Editing a nanobody against an HTH cro/C1-type domain-containing protein

Target, an HTH cro/C1-type domain-containing protein from Capnocytophaga: MISRIYLTFAIRNETKKKQSSEIKIKAKRKMRVVKIKNEVLEKLKEDERAIAHLFLKTNVPITTLKRWITANDEKLTMYGVLLAISEITQTEITEIVEIEES

Starting nanobody, numbered sequentially along its chain: DVQLVESGGGLVNPGGSLRLSCAASGRTSSRLFMGWFRQAPGKEREFVVAILDNGYIDDAVSLEGRFTISRDNAKNTVYLQINSLRPEDTAVYYCASLYIDSSPDSKGRENEVYWGQGTLVTVSS

Predicted structure:
């Protein structure tokens, strides 16, 4: 019960890699990361009680949660954390995350 | 300097009840929640229930409502009523409180969560 959304994104990206494996020798490999959408991050920042709820639900230290939110750290997309964010913001997981290519 | 002192733990029979207390002293302002966690032998500490400064109560879904928190603001104390006790409820119960840190990029390892010493609840099997 790792996030089905994360697995779906990974599978789609793996399919795209197959055809171009030899061609990619010429180009830098782009990193694909799953991130929290900015609008969801802003909801978390607006309510100090959101941090408390995250701590209560995830047992991640408060200072760590603050650093993750400030940096939009990809650890926010760990399954247990996503479930907590979904509950706090009343938002489906599919609407919480997005894929960034850097 | 915040101190949390739990009391009320002890040995009970299955199906019984206990009421735990946690009295806070020291800092009284900017407290965002007070609540309860527990840790059974060999397991990670897990969330039980907390009451936030606005009165909202957040509880662990898996505990089926058997755990009830109440608050006495005049005494800076929260209580945990544990009903229908089961052997798997055997654990050290810890009181926790969180104070507001308005800095989104707070420095270092200061975790604003304060913990009590714990009180042991043993449910005989």
């Amino acid at each position: 019960m790792i996030s089905r959304i994360y697995l779906t994104f990974a599978i789609r990206n793996e399919t795209k890699k197959k055809q171009s494996s030899e061609i990619k020798i010429k180009a830098k490999r782009k990193m694909r990361v799953v991130k929290i959408k900015n609008e969801v991050l802003e909801k978390l920042k607006e309510d100090e009680r959101a941090i408390a709820h995250l701590f209560l639900k995830t047992n991640v230290p408060i200072t760590t949660l603050k650093r993750w939110i400030t940096a939009n750290d990809e650890k926010l997309t760990m399954y247990g954390v996503l479930l907590a964010i979904s509950e706090i913001t009343q938002t489906e997981i599919t609407e919480i995350v997005e894929i960034e290519e850097s | 300097d915040v101190q949390l002192v739990e009391s009320g733990g002890g040995l009970v029979n299955p199906g019984g009840s206990l009421r735990l207390s946690c009295a806070a002293s020291g800092r009284t302002s900017s407290r965002l929640f007070m609540g309860w966690f527990r840790q059974a032998p060999g397991k990670e500490r897990e969330f039980v229930v907390a009451i936030l400064d606005n009165g909202y109560i957040d509880d662990a879904v898996s505990l089926e409502g058997r755990f009830t928190i109440s608050r006495d603001n005049a005494k800076n104390t929260v209580y945990l009523q544990i009903n229908s006790l089961r052997p798997e409820d055997t654990a050290v119960y810890y009181c926790a409180s969180l104070y507001i840190d308005s800095s989104p990029d707070s420095k270092g390892r200061e975790n604003e969560v304060y913990w009590g010493q714990g009180t042991l609840v043993t449910v005989s099997s």

All structures and changes in binding described here are computed predictions, not laboratory measurements.

1. What do p.Phe33Met in CDR1 and p.Asp101Tyr in CDR3 do together? Prediction: The variant ranks far worse, and the baseline stays. Binder Phe33 rests against target Ala52, Phe55 and Leu56, while binder Asp101 has no lasting contact. The variant cannot be placed reliably. Losing the ring from this hydrophobic patch is a plausible cause, though neither edit is isolated.

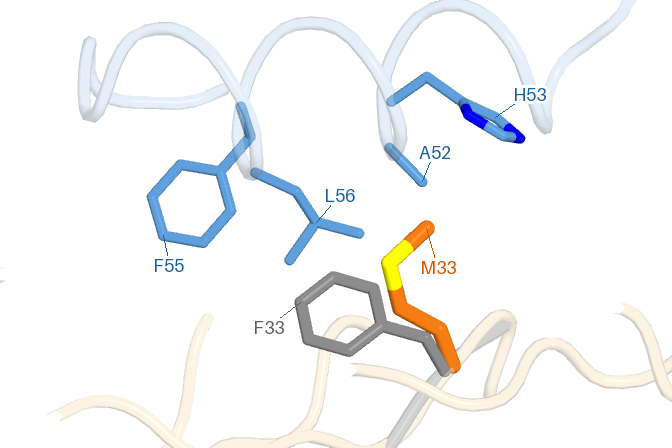
The p.Phe33Met edit, overlaid on the baseline pose (old side chain gray, new orange), with target Ala52, His53, Phe55 and Leu56 (blue). In every panel, a dashed line is a polar contact in that particular model; some don't hold up in repeat predictions, and the text doesn't count them.

2. How does p.Asn54Val in CDR2 fare? Prediction: It is expected to be a much weaker binder and is dropped. Binder Asn54 lies against target Arg49, but valine leaves no dependable binding arrangement. Its branching next to the backbone may suit this loop poorly.

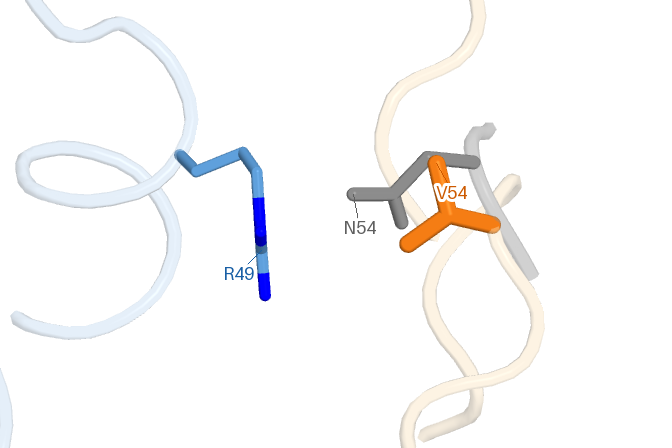
The p.Asn54Val edit beside target Arg49.

3. What follows from p.Leu52Phe in CDR2? Prediction: It ranks better and becomes the baseline. Leucine touches target Arg49 and His53; phenylalanine keeps these and reaches target Ala52 and Leu56, although binder Ala50 loses touch with the latter. The broad ring probably covers this partly hydrophobic surface more fully.

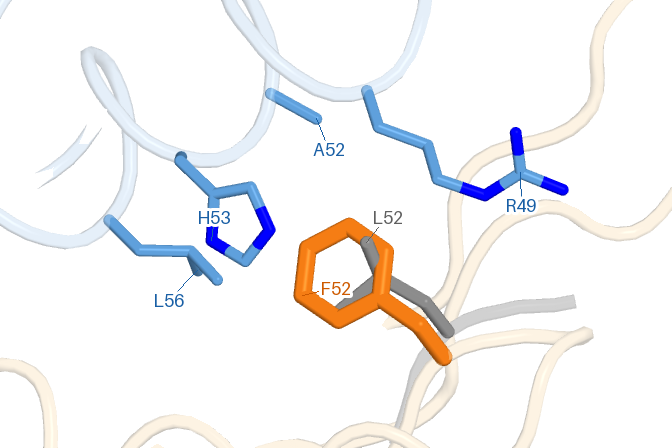
The p.Leu52Phe edit with target Arg49, Ala52, His53 and Leu56.

4. Does p.Glu112Gln in CDR3 matter? Prediction: The ranking is about the same, so glutamate stays. Neither side chain holds a contact with the target, which may explain why removing the charge does little.

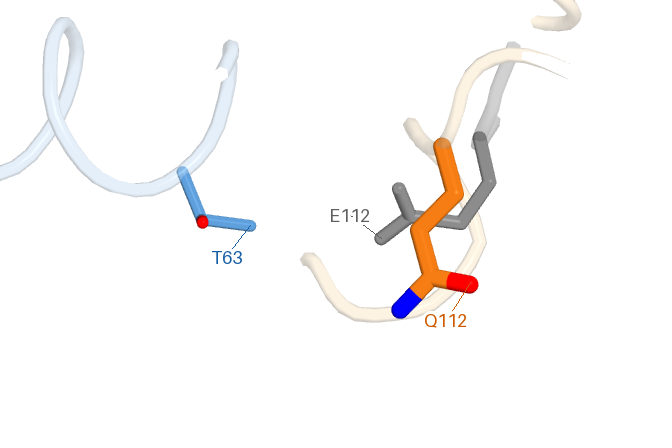
The p.Glu112Gln edit with target Thr63.

5. What about p.Asp59Phe in CDR2? Prediction: The predicted effect is neutral, and the edit is not kept. Aspartate only grazes target Lys57, while phenylalanine hydrogen-bonds to it through the binder's backbone. Such a bond needs no particular side chain.

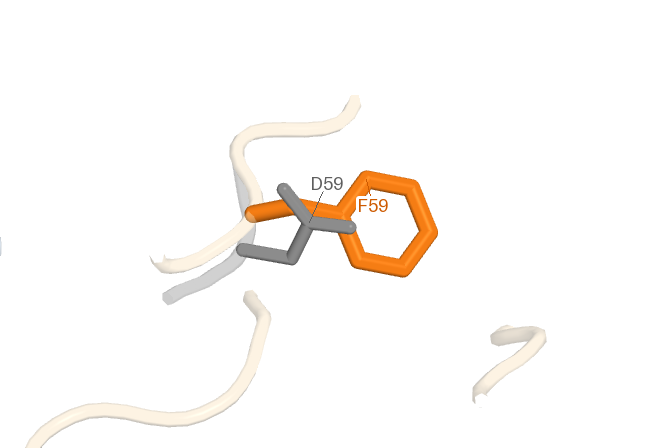
The p.Asp59Phe edit, with no target residue near enough to show.

6. How do p.Asp58Trp in CDR2 and p.Glu112Arg in CDR3 combine? Prediction: The pair ranks far worse and is discarded. Binder Asp58 touches and hydrogen-bonds to target His53 and forms a salt bridge with target Lys57; binder Glu112 has no steady partner. The variant's placement is uncertain. Either tryptophan's bulk or the charge reversal could be responsible.

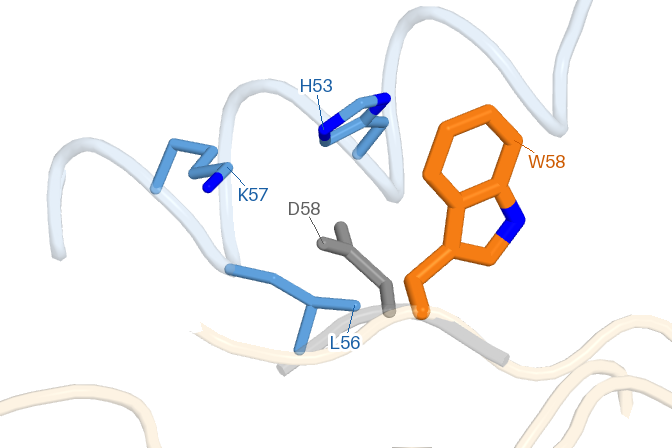
The p.Asp58Trp edit with target His53, Leu56 and Lys57.

7. What happens with p.Asp53Tyr in CDR2 and p.Ile100Lys in CDR3? Prediction: A much weaker binder is expected, so the baseline holds. Binder Asp53 forms a salt bridge with target Arg49, and binder Ile100 leans on target Glu48. No reliable complex emerges after editing. Tyrosine cannot supply the charge that pairs with arginine, but the lysine may also contribute.

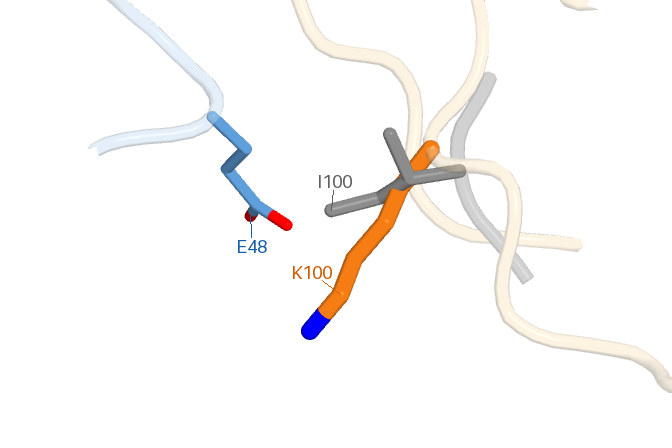
The p.Ile100Lys edit beside target Glu48.

8. Where does p.Tyr56Leu in CDR2 rank? Prediction: It is roughly level with the baseline, which stays. Tyrosine lies against target His53, whereas leucine makes no lasting contact. That ring contact therefore seems dispensable.

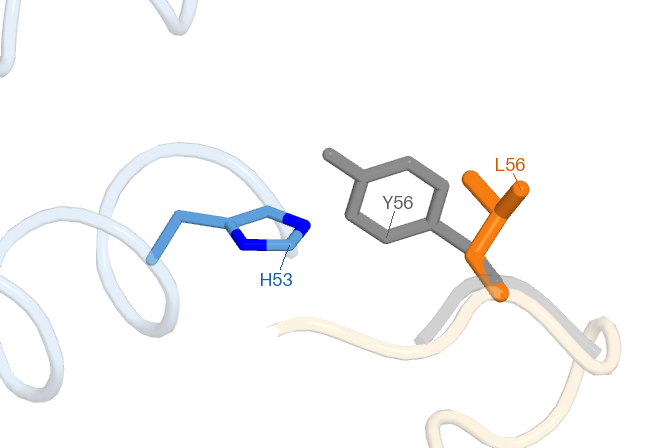
The p.Tyr56Leu edit beside target His53.

9. What comes of p.Phe52Glu in CDR2 with p.Ile100Thr in CDR3? Prediction: The predicted effect is strongly negative, and neither is kept. Binder Phe52 covers target Arg49, Ala52, His53 and Leu56, and binder Ile100 meets target Glu48. The more polar variant finds no convincing fit. Burying a carboxylate in place of the ring is probably costly, though threonine's share is unknown.

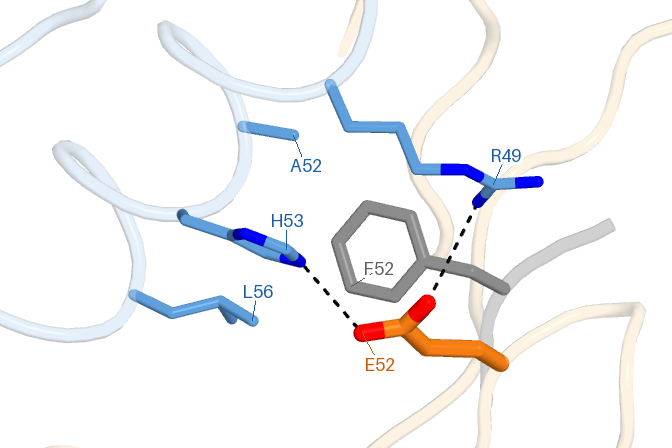
The p.Phe52Glu edit with target Arg49, Ala52, His53 and Leu56.

10. How does p.Asn54Tyr in CDR2 compare? Prediction: It ranks about the same and is not adopted. Like asparagine, tyrosine touches target Arg49, and it adds a hydrogen bond to target His53. There appears to be room for a large side chain, but the extra bond brings no evident gain.

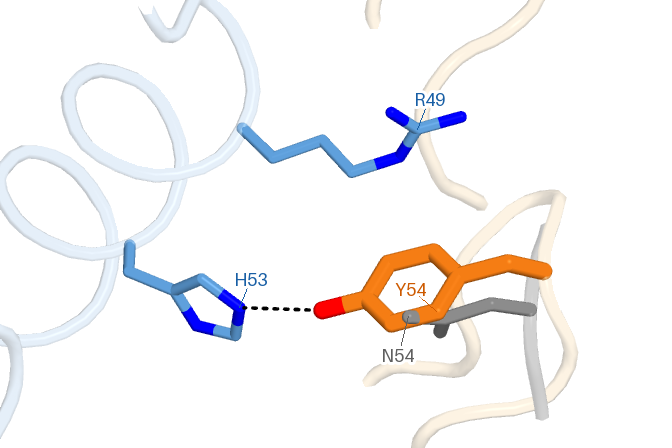
The p.Asn54Tyr edit with target Arg49 and His53.

11. What does p.Phe33Tyr in CDR1 do? Prediction: The variant is expected to be a far weaker binder and is set aside. Phenylalanine sits against target Ala52, Phe55 and Leu56; with just a hydroxyl added, the binder has no trustworthy placement. This snug, nonpolar site probably offers the hydroxyl neither room nor a partner.

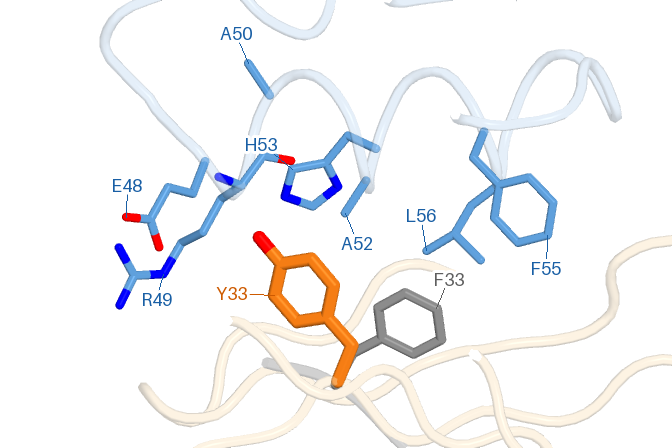
The p.Phe33Tyr edit, overlaid on the baseline pose, with target residues including Ala52, Phe55 and Leu56.

12. How do p.Leu32Phe in CDR1 and p.Leu98Val in CDR3 fare? Prediction: They rank far worse, so both leucines stay. Binder Leu32 touches target Glu48 and Arg49, and binder Leu98 touches target Ala52 and Ile62. The variant's contacts cannot be assigned with confidence. Both edits preserve hydrophobicity, suggesting a problem of shape: crowding from phenylalanine, a gap from valine, or both.

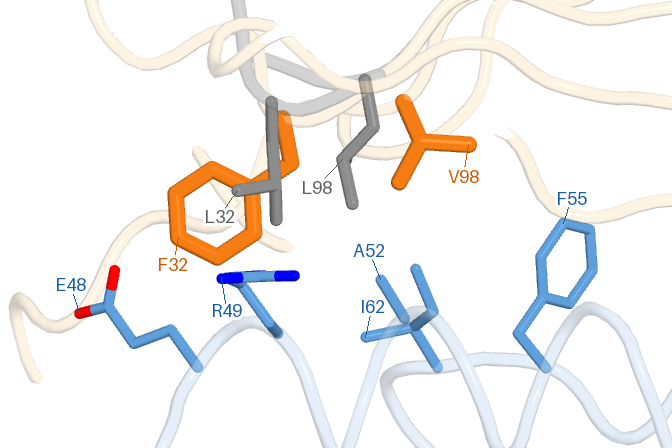
The p.Leu32Phe and p.Leu98Val edits with target Glu48, Arg49, Ala52, Phe55 and Ile62.

13. What is the effect of p.Asn54Asp in CDR2? Prediction: The predicted effect is positive, and the edit joins the baseline. Simple contact with target Arg49 becomes a salt bridge. Aspartate has nearly the shape of asparagine, so the gain likely comes from its complementary charge.

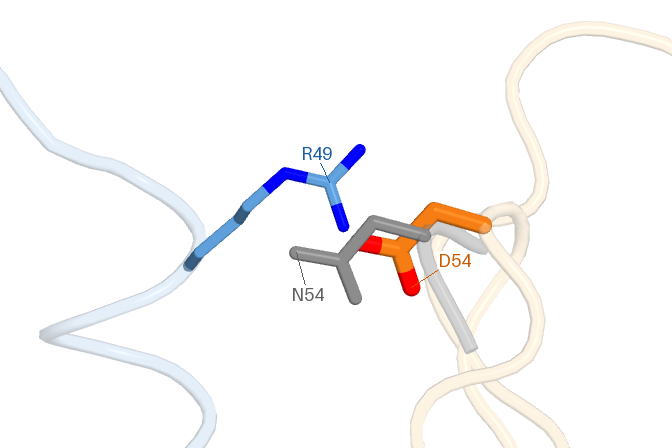
The p.Asn54Asp edit beside target Arg49.

14. And p.Phe52His in CDR2? Prediction: It ranks worse, and phenylalanine stays. In this baseline, the ring touches target Ala52, His53 and Leu56. Histidine hydrogen-bonds to target His53 but loses target Leu56, and neighbouring contacts shift. The polar bond apparently does not repay the lost hydrophobic packing.

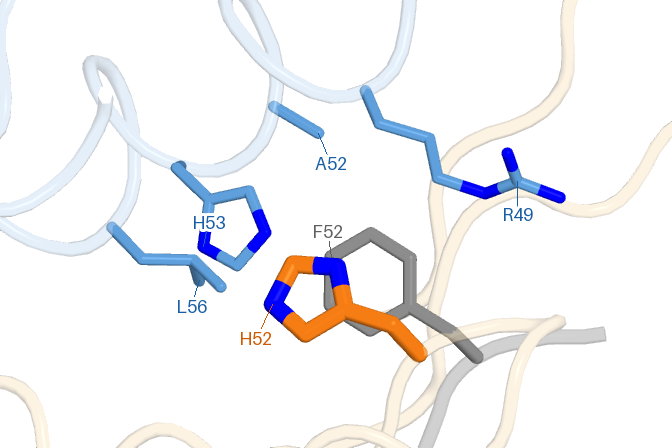
The p.Phe52His edit with target Arg49, Ala52, His53 and Leu56.

15. What do p.Asn111Tyr and p.Val113Leu do in CDR3? Prediction: This variant is expected to be a stronger binder, and both edits carry forward. Binder Asn111 hydrogen-bonds to target Glu48; tyrosine bonds to that residue's backbone and also lies against target Ile51, Ile62 and Lys66. Leucine, like valine, meets target Phe55. Binder Ser102 and Arg109 gain hydrogen bonds, while binder Asp58 lets go of target His53. The tyrosine's wider reach may help, but neither edit is tested alone.

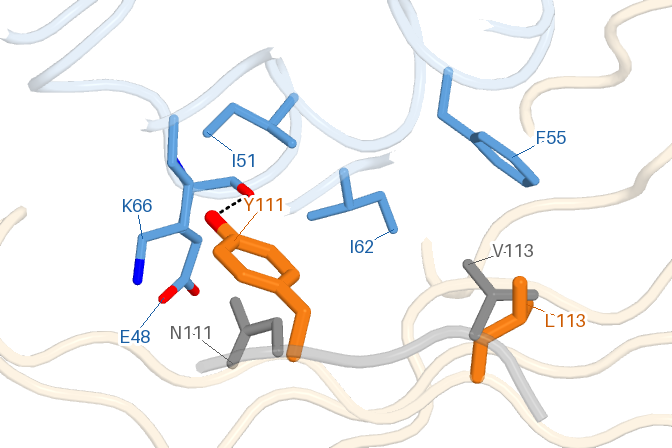
The p.Asn111Tyr and p.Val113Leu edits with target Glu48, Ile51, Phe55, Ile62 and Lys66.

16. What results from p.Asp58Ile in CDR2 and p.Ile100Val in CDR3? Prediction: Little change is expected, and the baseline stands. At binder position 58, a salt bridge to target Lys57 gives way to packing against target His53 and Lys57. The shorter valine only brushes target Glu48. These shifts, with gains and losses elsewhere, may cancel out.

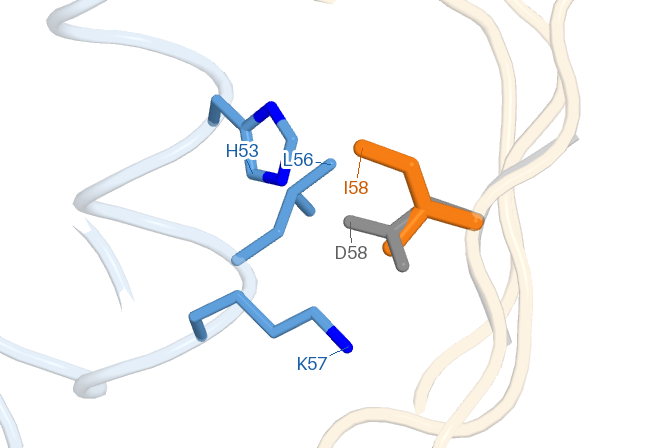
The p.Asp58Ile edit with target His53, Leu56 and Lys57.

17. How do p.Tyr56Arg in CDR2 and p.Glu112Tyr in CDR3 turn out? Prediction: The pair ranks better and is kept. Arginine retains the contact with target His53 but brings a like charge near target Lys57, and binder position 112 still has no steady partner. Binder Asp58 regains target His53 and loses its salt bridge, while the backbone of binder Lys107 gains a hydrogen bond to target Lys66. These mixed changes do not clearly explain the result.

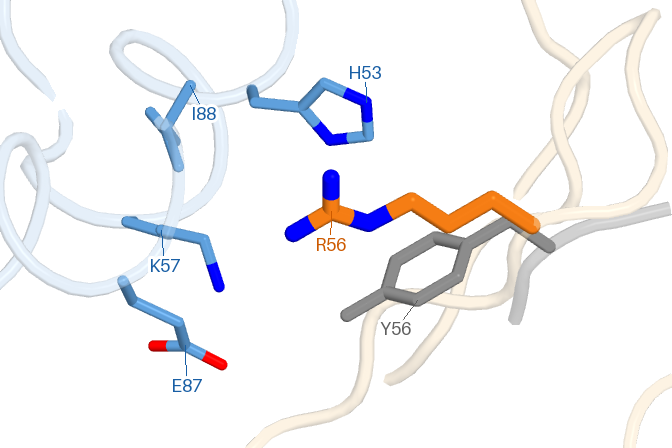
The p.Tyr56Arg edit with target His53, Lys57, Glu87 and Ile88.

The best design carries p.Leu52Phe, p.Asn54Asp, p.Tyr56Arg, p.Asn111Tyr, p.Glu112Tyr and p.Val113Leu. It ranks far better than the start, and its interface is predicted with confidence.

Final nanobody: DVQLVESGGGLVNPGGSLRLSCAASGRTSSRLFMGWFRQAPGKEREFVVAIFDDGRIDDAVSLEGRFTISRDNAKNTVYLQINSLRPEDTAVYYCASLYIDSSPDSKGREYYLYWGQGTLVTVSS

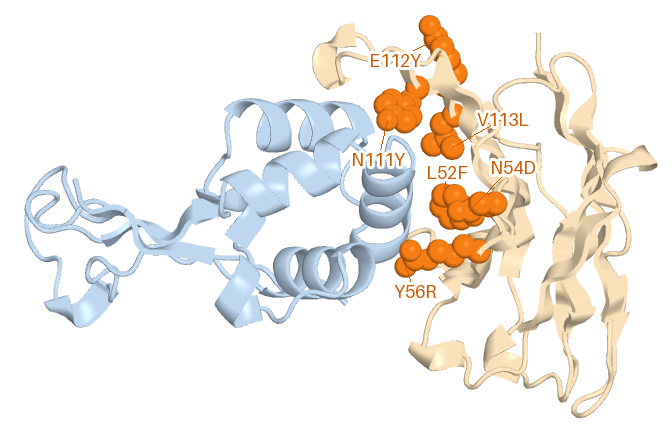
The final complex, with the target pale blue, the binder pale orange and the changed side chains as orange spheres.

The predictions favor a close hydrophobic fit over target Ala52, Phe55 and Leu56. Phenylalanine is the best residue tried at binder positions 33 and 52, accompanied by framework Phe37 and Phe47 and by Leu98 in CDR3. Beside this patch, they favor aspartates at binder positions 53 and 54 facing target Arg49, with the clearer evidence at 54. Binder Tyr111 and Leu113 are favored as a pair, covering target Ile51, Phe55, Ile62 and Lys66. Binder Arg56 and Tyr112 are also favored together, for unclear reasons.

The predictions argue against tyrosine at binder position 33, polar replacements at 52 and valine at 54. Trp58, Lys100 and resizing the leucines at 32 and 98 also warrant caution, although these binder edits fare badly in pairs and are never tried alone.